Designing a minibinder against a DUF4304 domain-containing protein

The starting design is an 88-residue minibinder that lays its first strand alongside a strand of its target, a DUF4304 domain-containing protein from Sphingomonadaceae. Every structure and binding effect described here is a computed prediction, and none has been measured.

Target sequence, possibly a single domain of the protein: MAYAETTTVAVEKSIAEIIGLLKKAGAVRIGQVEEPGSFTIEFFLSDRRIRFCVILPAIDEMPSVDGRGSTLTAQRRRDILAQRHRQRARALLLVIKAKLESVESRVETFEQAFLANVVLPGGATVYDSISAPIADQYAGGTPGQLRLESGGR

Starting design: DDDDDEEEWRSIRYFPDPGSDERVSIIVYPSGRARVYFYEDDIINDILEFRLKEPPEVIFDELFNDMDSYDDAFEFFEELEEEEEEED

Predicted complex (target, then binder):
Amino acid sequence: MAYAETTTVAVEKSIAEIIGLLKKAGAVRIGQVEEPGSFTIEFFLSDRRIRFCVILPAIDEMPSVDGRGSTLTAQRRRDILAQRHRQRARALLLVIKAKLESVESRVETFEQAFLANVVLPGGATVYDSISAPIADQYAGGTPGQLRLESGGR
Amino acid sequence: DDDDDEEEWRSIRYFPDPGSDERVSIIVYPSGRARVYFYEDDIINDILEFRLKEPPEVIFDELFNDMDSYDDAFEFFEELEEEEEEED
Repeated sequence: MAYAETTTVAVEKSIAEIIGLLKKAGAVRIGQVEEPGSFTIEFFLSDRRIRFCVILPAIDEMPSVDGRGSTLTAQRRRDILAQRHRQRARALLLVIKAKLESVESRVETFEQAFLANVVLPGGATVYDSISAPIADQYAGGTPGQLRLESGGR
Repeated sequence: DDDDDEEEWRSIRYFPDPGSDERVSIIVYPSGRARVYFYEDDIINDILEFRLKEPPEVIFDELFNDMDSYDDAFEFFEELEEEEEEED
């Protein structure tokens, strides 16, 4: 069975499809970084820097037994891991495609569709900057504290 | 040697050109060596190697932000390879 090798190729195929969609949409400065435990795609589109960082599961997060209770071999666990990585890359492809189609169809503006992934001048995404304030509001925080500091006049 | 389980870092910059698909891939190994691959339409045109004198993040940022074309990238990294040879 070549699906372990196919899984590696399939991740790269999903990324290639993402790159193709971004090129067609007019994105520039397209790049990716692969690090242990994550991969990141960055690009510029509509005068905004956009970052998608996908956290990848590690081998120690894979099950040790199959659905029948038999111990999985190390090779089987690596195959499951590769499938999980392929699935995450495929999920990112679907997300980016849907966002681009949403903008094309005018369901959303570009800013609405990509808001969480816009990189601010300090290097953090909007999501990185706003996630804790949002959580505080839901935990009973003070109303009106939901603001981005760079937008404060 | 205390980081034997560390993996290499990889960065890829794509230069979308209607006429061809050019990309530059950098691999930084735990040893501090860097290898840079220059692809056109999935064919490797060139490979450059050098010892990285700065953290990988710096060279990745330069690849993304300071290089306007595939040829600019080649000239930049070729200079780094040549500087290593002269310093030895």

Target residues are always labelled as such, and all others belong to the binder. At the start, R10, I12 and Y14 form backbone hydrogen bonds with target E34, Q32 and I30, respectively. W9 rests against target E35, while P16 and D21 meet target K23 on a helix. Further along the chain, F60 lies on target V33, and the loop backbone at F64 and N65 hydrogen-bonds to target R29. Each candidate is made from the template, meaning the best design so far.

Candidate 1. The mutations are F15I, N65L and D68E. F15, in the first strand, has no stable target contact, while in the loop N65 bonds through its backbone to target R29 and D68 grazes the same arginine. The set is predicted to boost binding and becomes the template. I15 touches target K23 and pairs its backbone with target R29 and I30, L65 brushes target R29 and R49, and E68 rests on target R29. The binder shifts, so that S11 replaces R10 as the backbone partner of target E34, and R10 forms a salt bridge with target E35. Isoleucine favors strand geometry and may encourage this pairing, though its share of the gain cannot be separated.

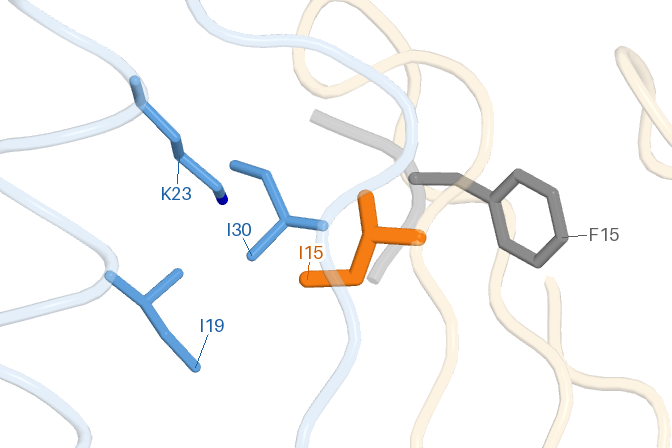
F15I is shown with target I19, K23 and I30, with the old side chain in gray, the new one in orange and target residues in blue. The close-ups each come from a single predicted structure, whose polar contacts are dashed; a bond that most other predictions lack is treated as absent in the text.

Candidate 2. Y14Q and F60N exchange aromatic rings for amides. In the template, Y14 of the first strand leans on target R29, and F60 of the first helix on target V33. The pair is predicted to be strongly deleterious and is dropped. No reliable binding arrangement emerges. Smaller polar groups probably cannot replace the broad surfaces that rings offer to an arginine and a valine, but either mutation could be responsible.

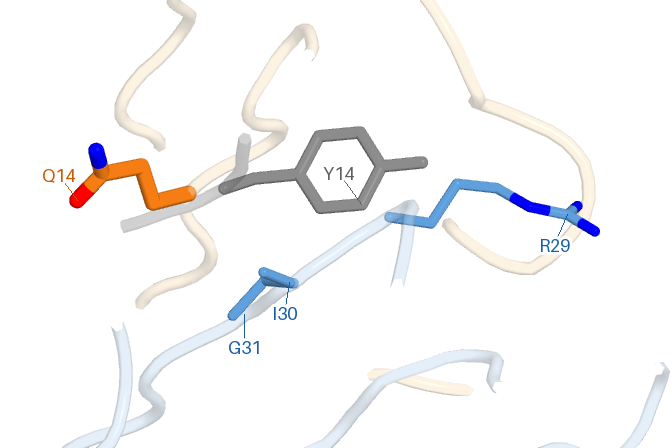
Y14Q is overlaid on the earlier pose beside target R29, I30 and G31.

Candidate 3. This candidate combines S11E, P16K and F60M. The backbones of S11 and P16 bond to those of target E34 and R29, respectively, and F60 contacts target V33. The combination is computed to be highly unfavorable, and the template stands. The binder can no longer be placed with confidence. Charge repulsion is one possibility, since the old pose would put glutamate near target E34 and lysine near target R29. Losing the proline or phenylalanine ring may also matter.

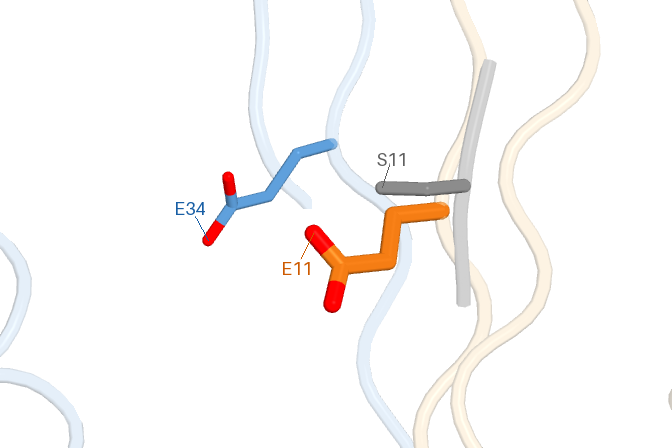
S11E is shown with target E34.

Candidate 4. E8I, I12M and Y14R alter the first strand and the loop leading into it, where E8 touches target P36, I12 target V33 and Y14 target R29. Together they are predicted to diminish binding sharply, and none is kept. There is no dependable pose to inspect. Arginine at position 14 might repel target R29, and flexible methionine might support the strand less well than isoleucine.

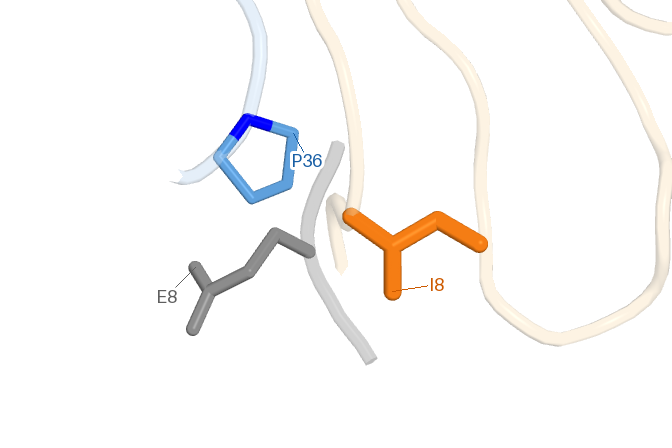
E8I is overlaid on the earlier pose next to target P36.

Candidate 5. P16I, D61E and E68D all lie in loops. P16 pairs with the backbone of target R29, D61 makes a salt bridge to target R49, and E68 lies against target R29. This set is predicted to be harmful and is set aside. E61 keeps its salt bridge and D68 forms one with target R29, but I16 has no lasting contact. P18 also leaves target K23, and F64 leaves target V33. Proline at position 16 may hold the end of the strand in a shape that an added charge pair cannot make up for.

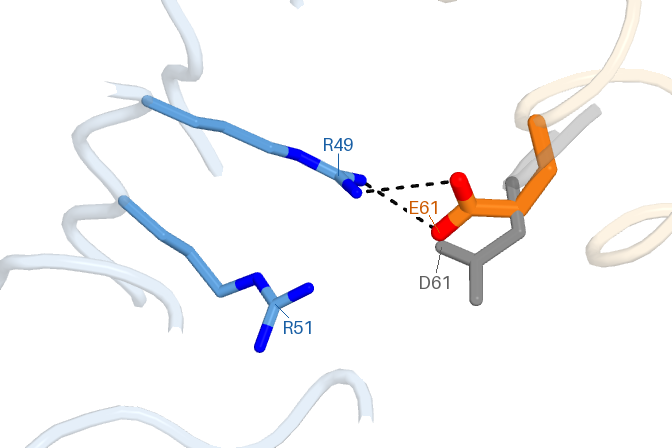
D61E appears with target R49 and R51.

Candidate 6. R10M is paired with I43E. R10 lies along target E35 and forms a salt bridge with it, whereas I43, in the fourth strand, has no regular target partner. The pair is predicted to be beneficial, and both mutations enter the template. M10 spans target V33 and E35, while E43 stays out of the interface. F60 gains contact with target E42, and F64 loses contact with target V33. Methionine plausibly suits the nonpolar surface of the valine and the glutamate's carbon chain, and exposed salt bridges are often worth little. An indirect effect of I43E remains possible.

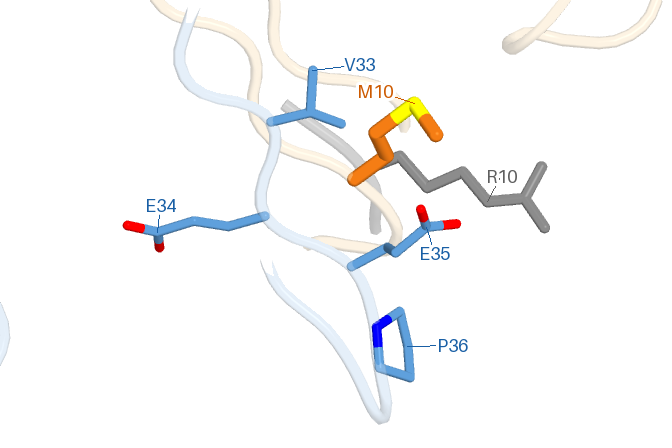
R10M is shown with target V33, E34, E35 and P36.

Candidate 7. D66T removes a negative charge from a loop residue with no persistent target contact. It is predicted to be neutral, so the template keeps D66. Threonine finds no partner either, which suggests that the interface is indifferent to this exchange.

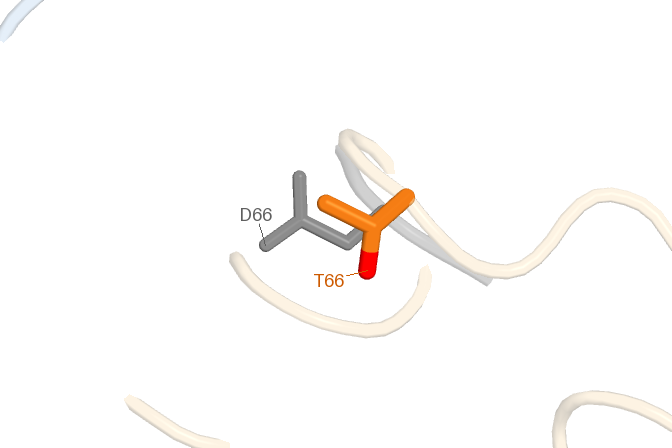
D66T is shown, with no target residue near enough to draw.

Candidate 8. D2E lengthens an acidic side chain near the amino terminus, where D2 does not engage the target. The mutation is predicted to be harmless but brings no clear gain, and it is not retained. E2 also stays free. I15 picks up contact with target K23 in this model, without evident benefit.

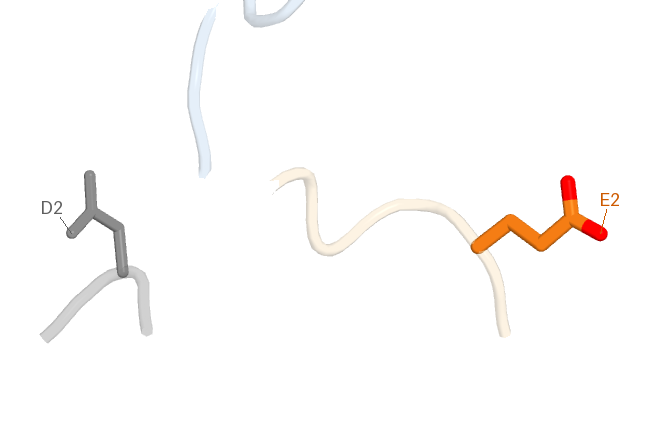
D2E is shown with the old binder overlaid on the new pose and no target residue within drawing range.

Candidate 9. E62N replaces a loop glutamate that lacks stable target contact with a shorter, uncharged amide. The change is computed to be favorable and joins the template. N62 has no steady partner here either, and the contacts of P18 with target I30 and of F60 with target E42 disappear. The contacts do not explain the gain, which might reflect local charge or loop shape.

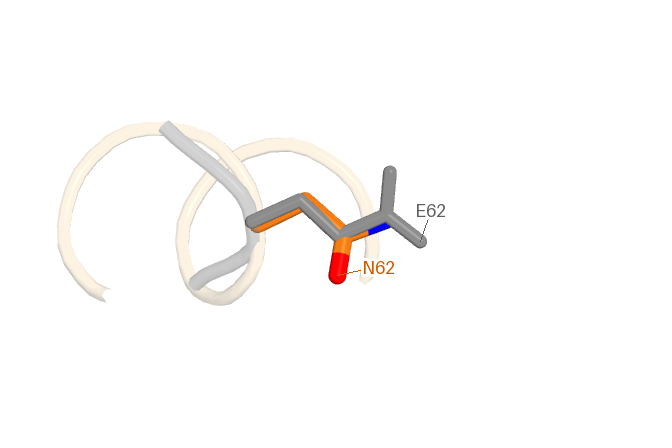
E62N is shown, with no target residue close enough to include.

Candidate 10. E22Q makes another acid-to-amide exchange, at a second-strand position with no sustained target contact. It is predicted to diminish binding, and E22 stays. Q22 remains outside the interface, and P18 regains contact with target I30, so the cause is unclear. Comparison with E62N suggests that the effect of removing a negative charge depends on where it sits.

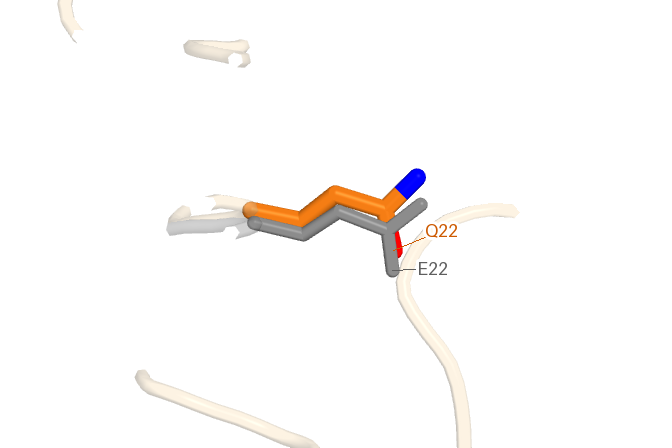
E22Q is shown, with the target too distant to draw.

Candidate 11. P18R changes a proline in the loop after the first strand, where its ring sits against target K23 and V28. This single mutation is predicted to be severely harmful and is rejected. Yet R18 reaches target K23, G26, A27 and V28, while F60 gains target E42 and F64 gains target F43. Broader contact evidently need not give a better prediction. The loop may depend on proline's rigidity, and a positive charge beside target K23 could add a further cost.

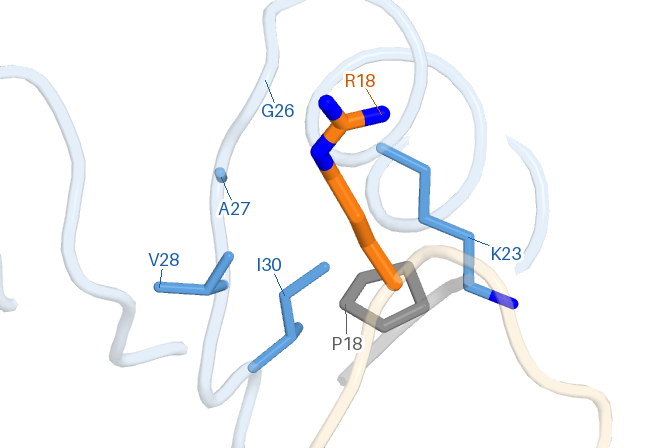
P18R is shown among target K23, G26, A27, V28 and I30.

Candidate 12. P18K comes with M67Q and E68D. P18 contacts target K23 and V28, M67 skims target R29, and E68 rests on that arginine and forms a salt bridge with it. The set is predicted to be deleterious, leaving the template unchanged. K18 and Q67 have no stable partners, and D68 touches target R29 without the bridge. D17 moves onto target V28 and R29, but I15 and P16 lose their backbone bonds to target R29, and F64 leaves target G31. Fraying at the end of the paired strand is a plausible cause.

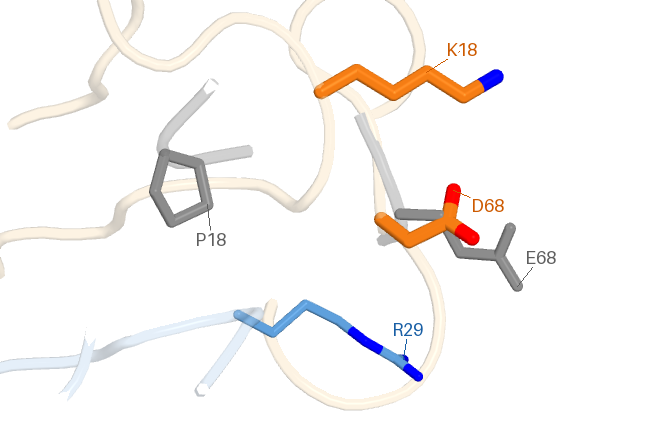
P18K and E68D are shown with target R29, the old binder overlaid on the new pose.

Candidate 13. P18D, made alone, puts an acid in place of the proline that meets target K23 and V28. The result is computed to be unfavorable, and proline is retained. D18 disengages, and despite new contacts by D17, F60 and F64, the backbone bonds from I15 and P16 to target R29 are again lost. Since either charge fares poorly here, the likely common cause is removal of the ring, which restricts the backbone and offers a compact nonpolar surface.

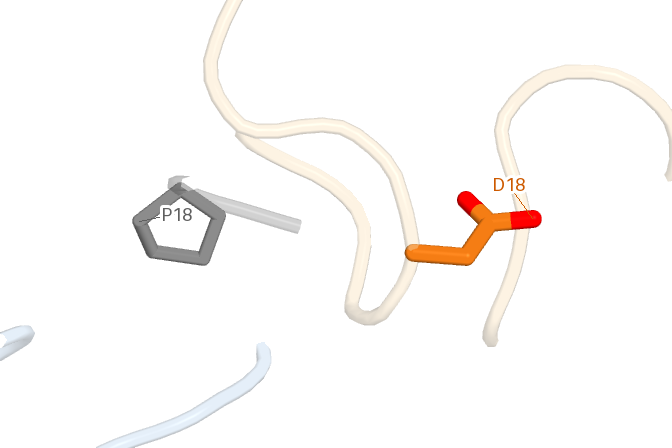
P18D is shown with the old binder overlaid on the new pose and no target residue near enough to draw.

Candidate 14. M67L puts a branched hydrophobic residue at a loop position where methionine only grazes target R29. It is predicted to be helpful and is carried forward. The L67 backbone now hydrogen-bonds to target R29, and N62 bonds to target R51. Meanwhile F60 comes off target V33, D61 loses its salt bridge to target R49, and E68 no longer rests on target R29. Because its new bond comes from the backbone, leucine probably acts by settling the loop into a better shape.

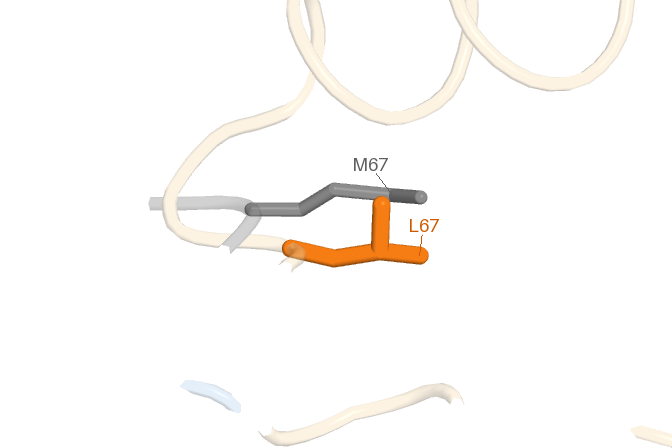
M67L is shown, with no target residue within drawing range.

Candidate 15. The mutations are M10L, I12N and N62T. M10 covers target V33 and E35, I12 also contacts target V33, and N62 hydrogen-bonds to target R51. They are predicted to diminish binding greatly, so the template holds. No trustworthy pose is found. Polar asparagine seems a poor replacement for isoleucine against a valine, although the altered shapes at positions 10 and 62 could contribute too.

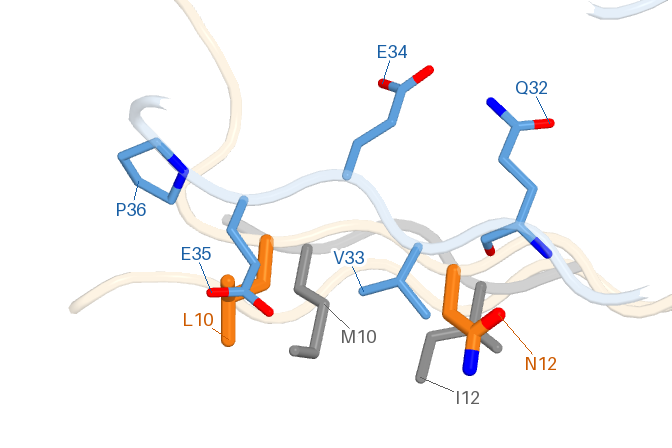
M10L and I12N are shown with target Q32, V33, E34, E35 and P36.

Candidate 16. S11T adds a methyl group to a first-strand residue whose backbone pairs with target E34. The mutation is predicted to be deleterious, and serine stays. T11 preserves the pairing, but the bonds from N62 to target R51 and from L67 to target R29 vanish, while E68 gains a salt bridge to target R29. Threonine normally suits strands, so its extra bulk may instead nudge the binder enough to disturb the loop.

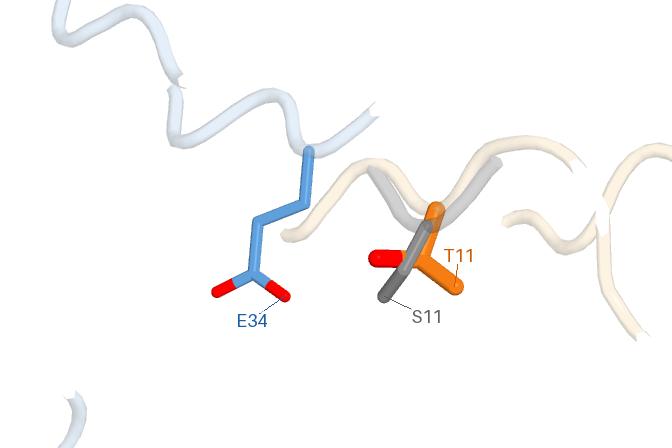
S11T appears beside target E34.

Candidate 17. W9L, Y14L and F74K each replace an aromatic residue. W9 lies on target P36 and Y14 on target R29, while F74, in the second helix, has no consistent target contact. The set is computed to be unfavorable and is not adopted. L9 only brushes target E34, E35 and P36, and L14 only skims target I30 and G31. The bonds from I15 to target R29 and from N62 to target R51 are lost. F60 gains target V33 and E42, but D61 comes near the like charge of target E42. Leucine may be too small to stand in for the strand's rings, and F74K might affect the binder's own fold.

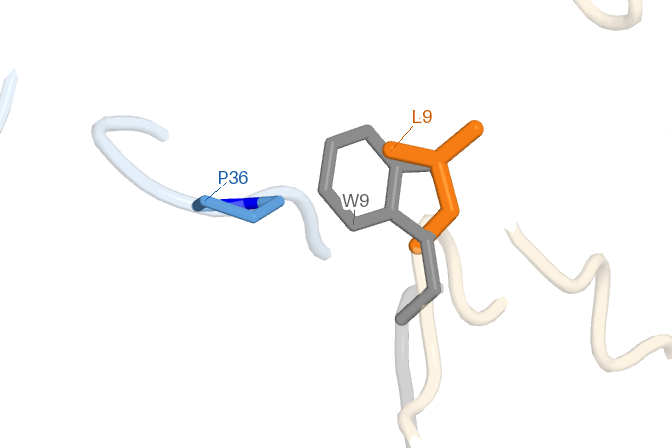
W9L is shown with target P36.

The best design overall is candidate 14, which carries R10M, F15I, I43E, E62N, N65L, M67L and D68E. Together these are predicted to boost binding greatly over the start, and the interface is modelled with confidence.

Final design: DDDDDEEEWMSIRYIPDPGSDERVSIIVYPSGRARVYFYEDDEINDILEFRLKEPPEVIFDNLFLDLESYDDAFEFFEELEEEEEEED

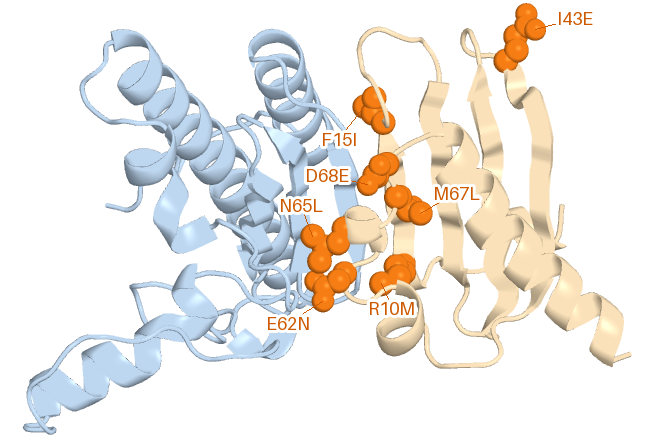
The whole final complex is shown with the target in pale blue, the binder in pale orange and the side chains that differ from the start as orange spheres.

Against this target, the predictions favor a binder strand that pairs with target residues R29 to E34 through the backbones of S11, R13, I15 and the adjoining P16. The preferred side chains are small serine at position 11, strand-forming isoleucine at 15, nonpolar M10 and I12 over target V33, and aromatic W9 and Y14 against target P36 and R29. R13 adds a salt bridge to target E34, and rigid P18 meets target K23 and V28. Among these, only the preferences at positions 11 and 18 rest on single mutations, so the others are less certain.

The predictions also favor a loop that offers target R29 backbone hydrogen bonds from F64, L65 and L67. Hydrophobic side chains suit it, with F64 on target G31, V33 and E42, and L65 on target R49 and V119, while the neutral amide of N62 reaches target R51. They disfavor charged residues at position 18 and threonine at 11. More tentatively, they argue against losing P16, making position 12 or 60 polar, removing the strand's aromatic rings, or gaining a salt bridge at the expense of backbone bonds to target R29.